A nanobody series against a DUF2493 domain-containing protein

The target is a DUF2493 domain-containing protein: MRVLITGGRDYSDYLALKTAMDMLPNKPSVVIHGNARGADALADRWALESGVFVLRMPALWDTQGKSAGMRRNAAMISLAFPEYCVAFPGGRGTAGMVELCRKAGIPVWVPY

The starting nanobody, numbered sequentially like the target, is: EVQLVESGGGLVQPGGSLTLSCAASGFTISPYFMAWYRQAPGKKRELVAGIQSDLFATYMDSVKGRFTISRDNAKNSVYLQMNSLRAEDTAVYYCAAFLFGRRAVLSYWGQGTLVTVSS

Modelled complex:
Amino acid sequence: MRVLITGGRDYSDYLALKTAMDMLPNKPSVVIHGNARGADALADRWALESGVFVLRMPALWDTQGKSAGMRRNAAMISLAFPEYCVAFPGGRGTAGMVELCRKAGIPVWVPY
Amino acid sequence: EVQLVESGGGLVQPGGSLTLSCAASGFTISPYFMAWYRQAPGKKRELVAGIQSDLFATYMDSVKGRFTISRDNAKNSVYLQMNSLRAEDTAVYYCAAFLFGRRAVLSYWGQGTLVTVSS
């Protein structure tokens, strides 16, 4: 199961993230995230500690400016083909990622 | 109507024990991932324990060895046995049900039951 993680750049609760990820009905084959700090960094850590592949999609801020985050989020869907999304607390960027997943028919779990 | 109804909360001294119950109605819990969450005053709601339909249980680190989640599909109920309670366990405890579907995740939440650990 290819799992996309989204959440805030200030999200810091690794134990909550670990507990939620450990509850998934199937162990992820890959964790997909935007390579930001916060939830992305915690998901990256969980995947490496759990022996799960990681696909990191950093935003191209230097060449795409303000739109880089949104373009990166869309690219994760179109290029990595996530099957599930797990959403942790975050702001407008997280809400936007969740909306993109739902519009693409990707199930979203909000484990809080 | 779908409902999850928690019970068993109360006031208990540190080191004491409580058993929380969650009764489901309007749906069958068998295919659902069942979980207990808690929310302390001024804090975000956090996952305490979860149990799959296959009796695989997961716990947050701070409750491992003290809390036990269980399910009884015949009674359509989920339980949380809480032992060696500490002041930090004071919170409203919520039962939740998740169905990880092909097209959506279905989520149901109870209203919560208060647990107070105080001397």

All structures and binding effects described here are predictions, and none has been measured.

The first design, G101T in the nanobody's CDR3, scores below the start. The backbone of Gly101 hydrogen-bonds to target Tyr84, whereas the threonine variant cannot be placed reliably. The loop may need glycine's small size or flexibility here.

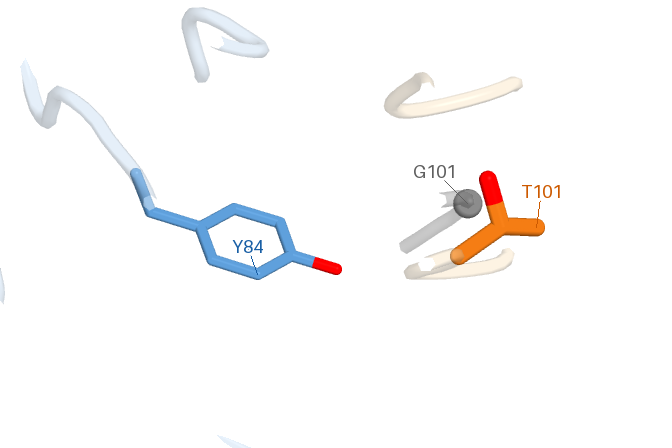
G101T beside target Tyr84, with the old side chain gray, the new one orange and the target blue. These views use one predicted model apiece and draw its polar contacts as dashes; some don't hold up in repeat predictions, and the text doesn't count them.

F100V is strongly disfavored by the calculation, leaving the start as the incumbent. Phe100 in CDR3 lies against target Pro25, Tyr84 and Trp109, and its backbone hydrogen-bonds to that tyrosine. The variant yields no dependable binding geometry; valine is probably too short to span these three rings.

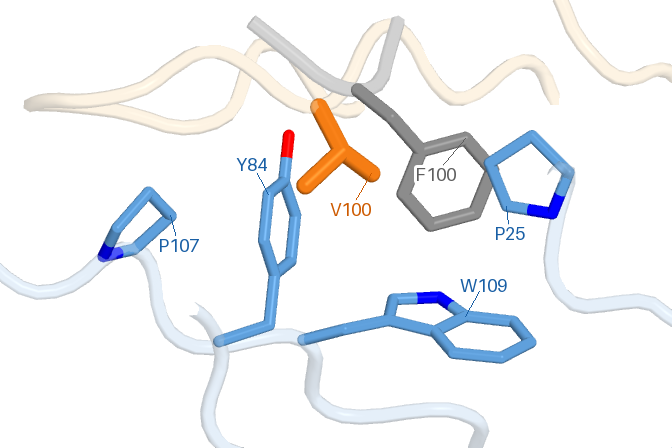
F100V laid onto the earlier design's pose, with target Pro25, Tyr84, Pro107 and Trp109.

F33H+A35L, both in CDR1, is predicted to bind better and becomes the incumbent. Phe33 rests on target Met23, while His33 meets target Pro25 instead. Leu35 takes up the contact with the methionine, which Ala35 hardly reaches. Covering both nonpolar residues may explain the gain, but neither mutation can be credited alone.

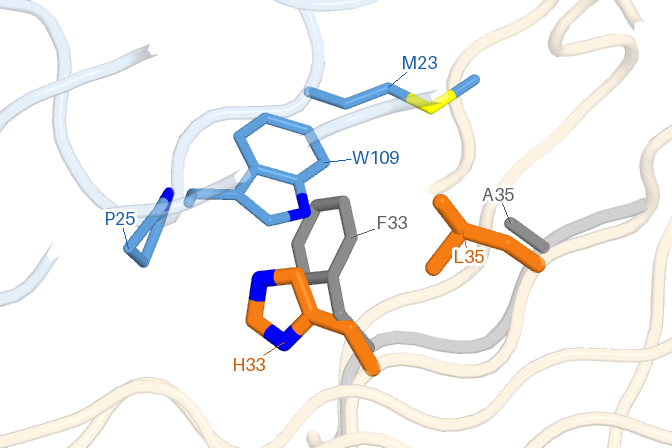
F33H+A35L with target Met23, Pro25 and Trp109.

G50L scores far below the new incumbent. Gly50 in CDR2 only grazes target Met23, and with leucine there the complex cannot be modelled with confidence. A marginal contact need not mean an empty pocket, and there may be no room for a side chain.

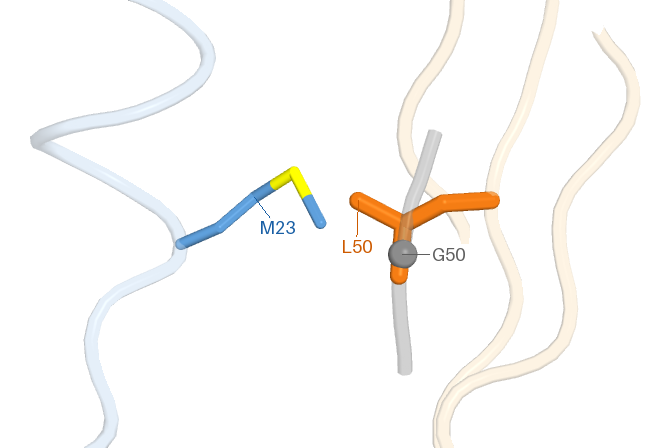
G50L beside target Met23.

The calculation favors Q52R, which is carried forward. Gln52 in CDR2 skims target Met23, Leu24 and Pro25. Arginine lies against the methionine and hydrogen-bonds to the leucine's backbone, while binder His33 also gains contact with target Met23. Arginine plausibly suits this spot because its long aliphatic stem can cover a nonpolar surface while its tip reaches a backbone carbonyl.

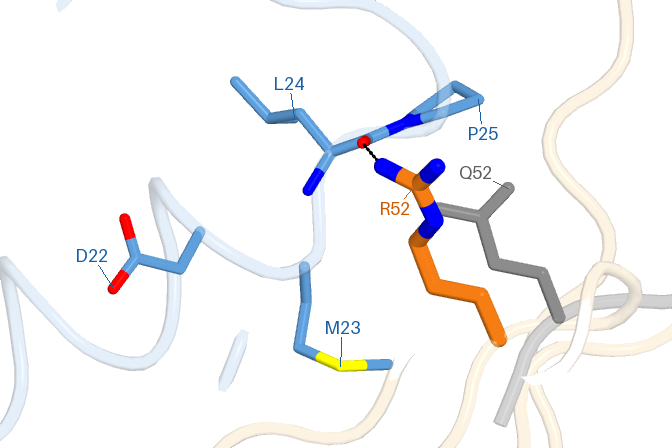
Q52R with target Asp22, Met23, Leu24 and Pro25.

H33G+V105N is predicted to bind far worse than the incumbent. Glycine gives up nearly all of His33's contact with target Met23. In CDR3, Val105 sits against target Tyr84 and Trp109, whereas asparagine turns to target Pro107 and hydrogen-bonds to the backbone of Val108 beside it. Binder Gly101 also loses its bond to target Tyr84. The new polar contact seems a poor trade for the lost packing, though the two mutations cannot be separated.

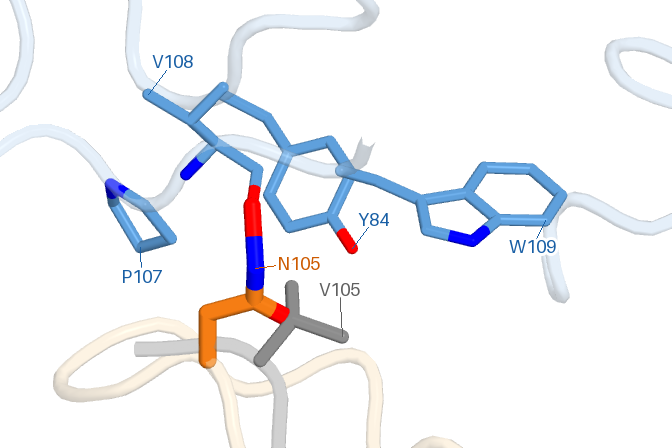
V105N with target Tyr84, Pro107, Val108 and Trp109.

H33Y+R102W scores below the incumbent. Tyr33 keeps histidine's contact with target Met23 and adds target Pro25. In CDR3, Arg102 only brushes target Gly105 and Pro107, and tryptophan brushes just the proline. These contacts do not explain the decline.

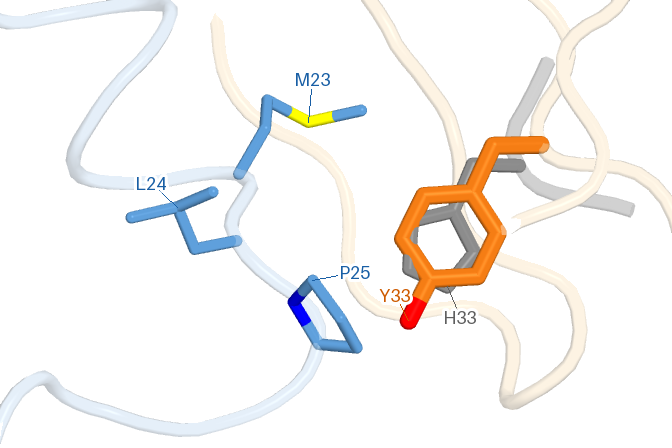
H33Y with target Met23, Leu24 and Pro25.

V105Y is heavily disfavored by the calculation. Val105 nestles against target Tyr84 and Trp109, but the tyrosine variant has no trustworthy placement. As the only mutation, it suggests that a compact aliphatic group fits beside these rings better than another large aromatic.

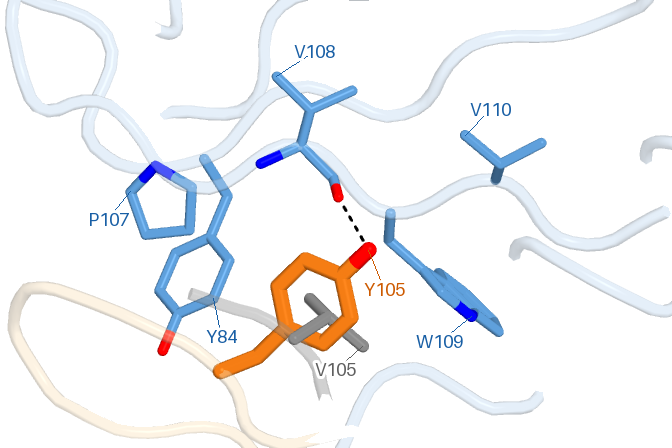
V105Y with target Tyr84 and Pro107 through Val110.

L35M+A104G also scores far below the incumbent. Leu35 contacts target Met23, and Ala104 in CDR3 lies at the fringe of target Tyr84 and Pro107. The variant's contacts are too uncertain to read. Both mutations add flexibility, one in a side chain and one in the backbone, and either could be costly.

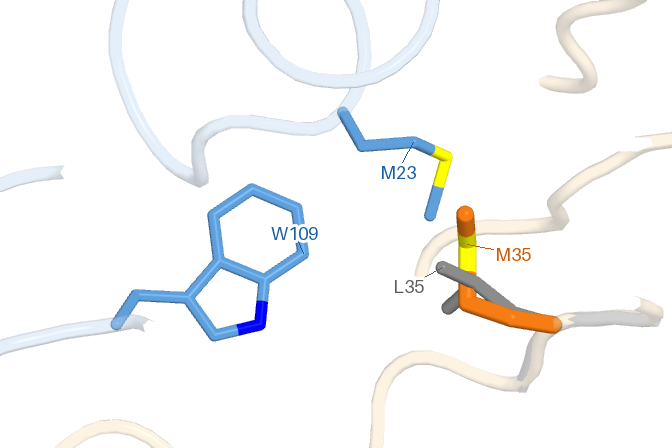
L35M laid onto the earlier design's pose, with target Met23 and Trp109.

H33I is predicted to bind far better, and joins A35L and Q52R in the incumbent. Where His33 contacts only target Met23, isoleucine bridges that residue and target Trp109. Binder Phe56 also gains contact with the methionine as binder Leu35 loses it. A branched hydrocarbon side chain probably matches these two nonpolar residues better than a polar imidazole does.

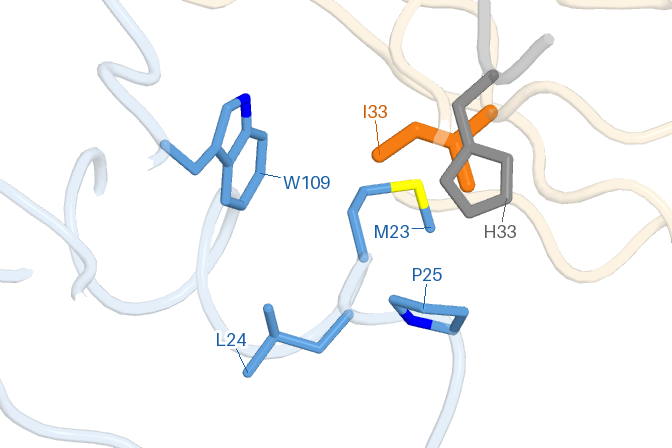
H33I with target Met23, Leu24, Pro25 and Trp109.

Against this incumbent, the calculation strongly disfavors F98W. Either ring at this CDR3 position meets target Trp109, but other contacts disappear: binder Ile33 with target Trp109, framework Leu47 with target Ala20, and binder Val105 with target Val108. The larger indole appears to keep its own partner at the expense of the surrounding fit.

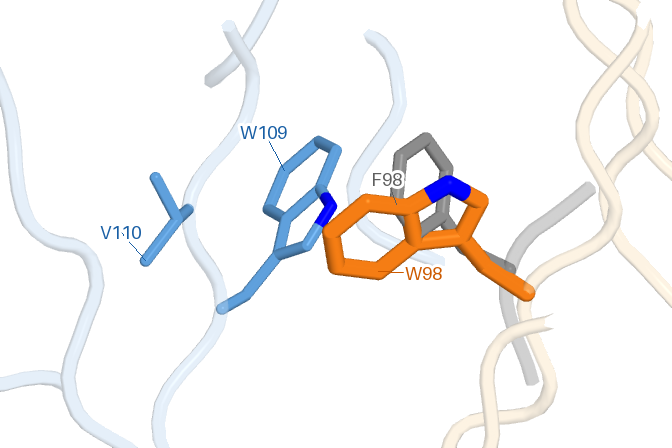
F98W with target Trp109 and Val110.

G50N is predicted to bind far worse. Gly50 makes only glancing contact with target Met23, yet asparagine, like leucine, leaves the binding geometry unresolved. The same result from polar and nonpolar replacements points to a limit on space or backbone shape.

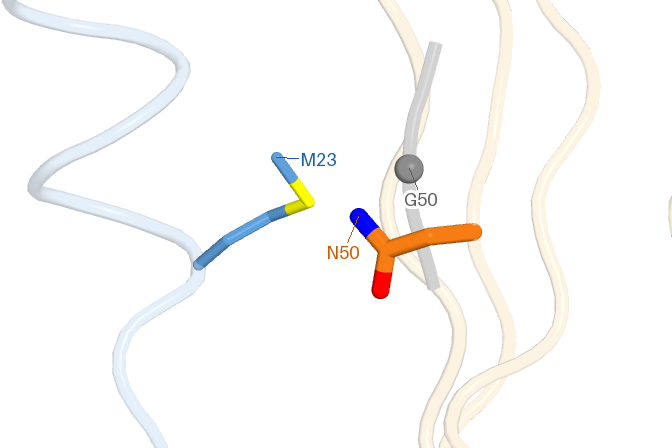
G50N beside target Met23.

F98L scores below the incumbent. Leucine still touches target Trp109, but binder Ile33 shifts from that residue to target Pro25. Framework Tyr37 loses its hydrogen bond to the backbone of target Pro111, and binder Phe56 leaves target Met23. With larger and smaller replacements both disfavored, phenylalanine seems sized to keep the other contacts aligned.

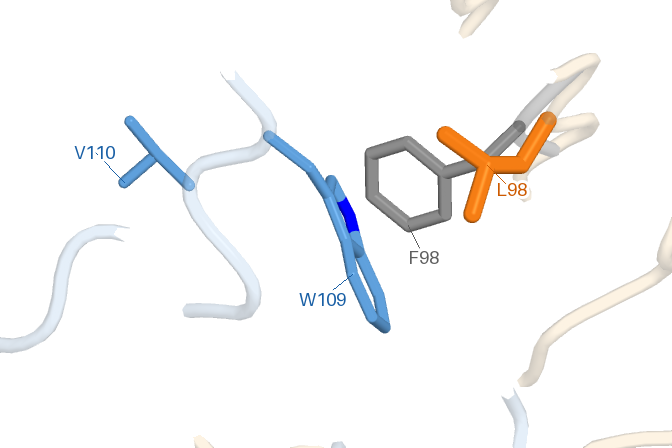
F98L with target Trp109 and Val110.

I51F+G101Q is disfavored by the calculation. Position 51 in CDR2 scarcely meets target Met23 with either side chain, and Gln101 retains glycine's backbone bond to target Tyr84. Binder Phe100, however, loses its own bond to that tyrosine while gaining contact with target Met1. Binder Ile33 and Leu47 part from target Trp109 and Ala20, respectively. A shift in CDR3 is plausible, but either mutation could be responsible.

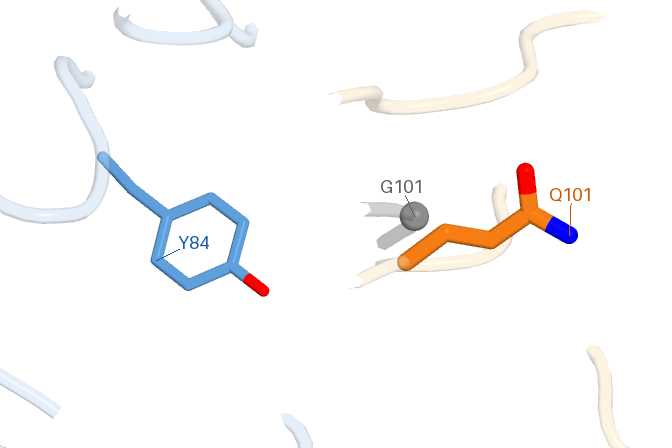
G101Q beside target Tyr84.

A57Y scores about level with the incumbent and is not kept. Ala57 in CDR2 is at the margin of target Met23, and tyrosine finds no lasting partner. The added ring presumably lies outside the interface.

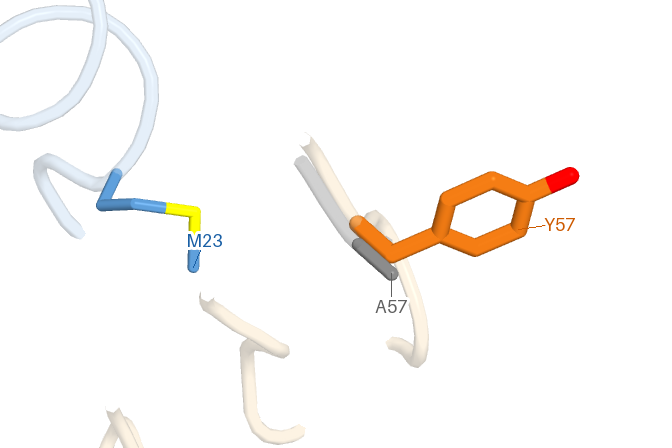
A57Y beside target Met23.

F100W+V105M is predicted to bind far worse. Trp100 covers target Leu24, Pro25, Tyr84 and Trp109 as phenylalanine does, but lacks the backbone bond to the tyrosine. Of valine's target partners Tyr84, Val108 and Trp109, Met105 keeps only the tryptophan, which binder Ile33 no longer reaches. Two larger side chains may together overcrowd this patch.

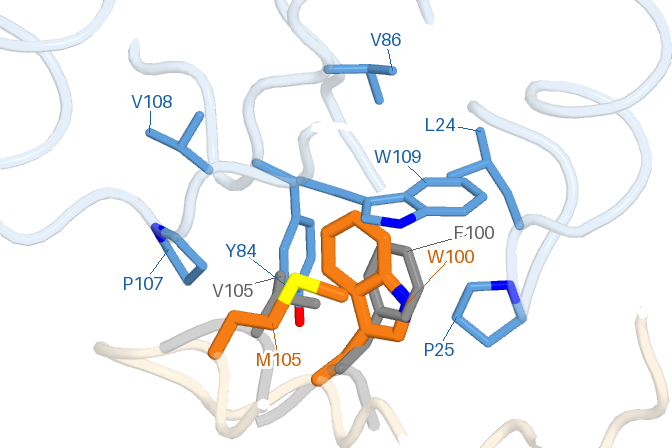
F100W+V105M with target residues including Leu24, Pro25, Tyr84, Val108 and Trp109.

The calculation strongly disfavors F56D+V105Y. Phe56 in CDR2 lies across target Asp22 and Met23; aspartate holds neither and may be repelled by the like charge. Tyr105 trades target Tyr84 for Pro107 and hydrogen-bonds to the backbone of target Val108. Binder Ile33 slips from target Trp109 to Pro25, and binder Phe100 loses its backbone bond. Since V105Y alone is very costly in an earlier design, the share due to F56D is unclear.

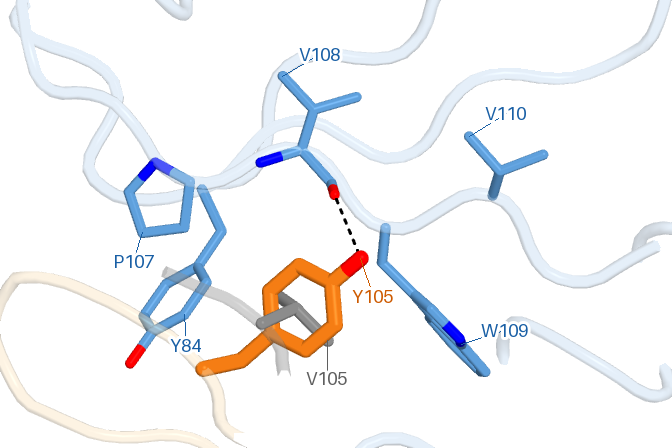
V105Y among target Tyr84, Pro107, Val108, Trp109 and Val110.

F56R+A104S scores below the incumbent. Arginine gives up phenylalanine's contacts with target Asp22 and Met23 and forms no steady salt bridge, despite its complementary charge. Position 104 remains at the edge of target Pro107. Loss of the phenyl ring is the likelier cause, although it is not tested alone.

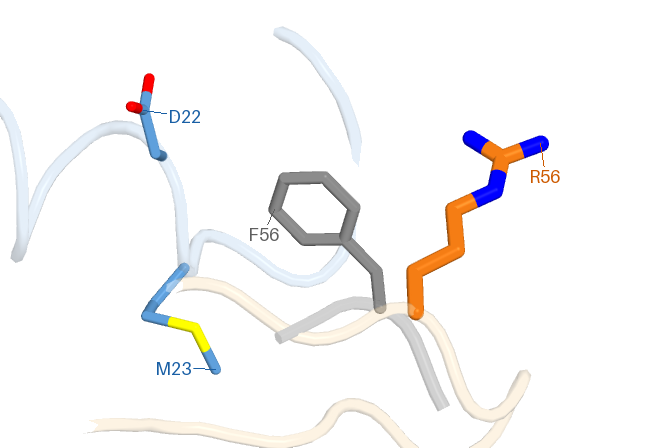
F56R with target Asp22 and Met23.

F100I is predicted to bind far worse. Isoleucine retains target Pro25, Tyr84 and Trp109 but loses target Leu24 and the backbone bond to the tyrosine, which now bonds to the backbone of binder Ala104. Binder Leu47 and Val105 also lose target Ala20 and Val108, respectively. Hydrophobicity alone seems unable to replace the reach and flat shape of a phenyl ring.

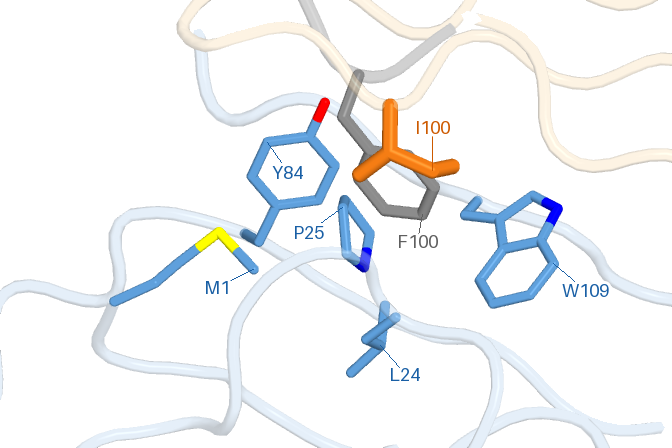
F100I with target Met1, Leu24, Pro25, Tyr84 and Trp109.

The best design overall is F33I+A35L+Q52R relative to the start. It is predicted to bind far better, through a confidently modelled interface, and its sequence is: EVQLVESGGGLVQPGGSLTLSCAASGFTISPYIMLWYRQAPGKKRELVAGIRSDLFATYMDSVKGRFTISRDNAKNSVYLQMNSLRAEDTAVYYCAAFLFGRRAVLSYWGQGTLVTVSS

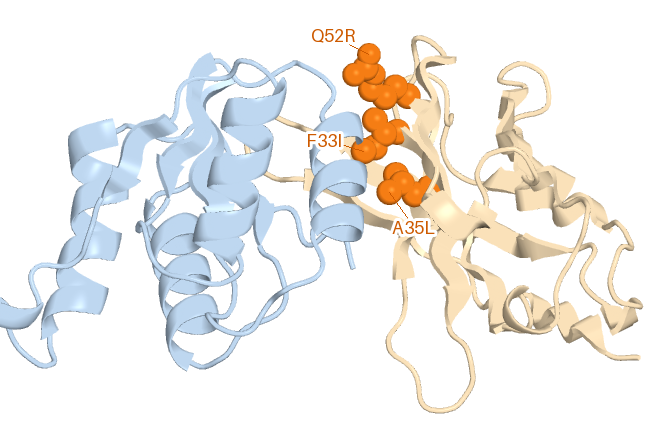
The whole final complex, with the target pale blue, the binder pale orange and the side chains of F33I+A35L+Q52R as orange spheres.

The predictions favor a closely fitted, mostly nonpolar surface over target Met23, Pro25, Tyr84 and Trp109. In the binder's CDR3, this means phenylalanine at 98 and 100, glycine at 101 and a compact valine at 105, with the backbones of 100 and 101 hydrogen-bonded to target Tyr84. In CDR1, isoleucine at 33 links target Met23 and Trp109; Leu35 is retained, but its separate value is unknown. In CDR2, arginine at 52 combines packing with a bond to the target backbone, and Phe56 and Thr58 help cover target Met23. Framework Tyr37, Leu47 and Asp61, never varied, extend the interface to target Pro111 and Tyr112, Thr19 and Ala20, and Leu15, respectively.

The predictions argue against adding a side chain at binder position 50 or 101, resizing the rings at 98 and 100, and placing a bulky residue at 105. On the weaker evidence of paired mutations, they also disfavor polarity at 105 and charge at 56. They tend to favor mutations that add contacts around target Met23 while leaving the CDR3 packing and backbone hydrogen bonds in place.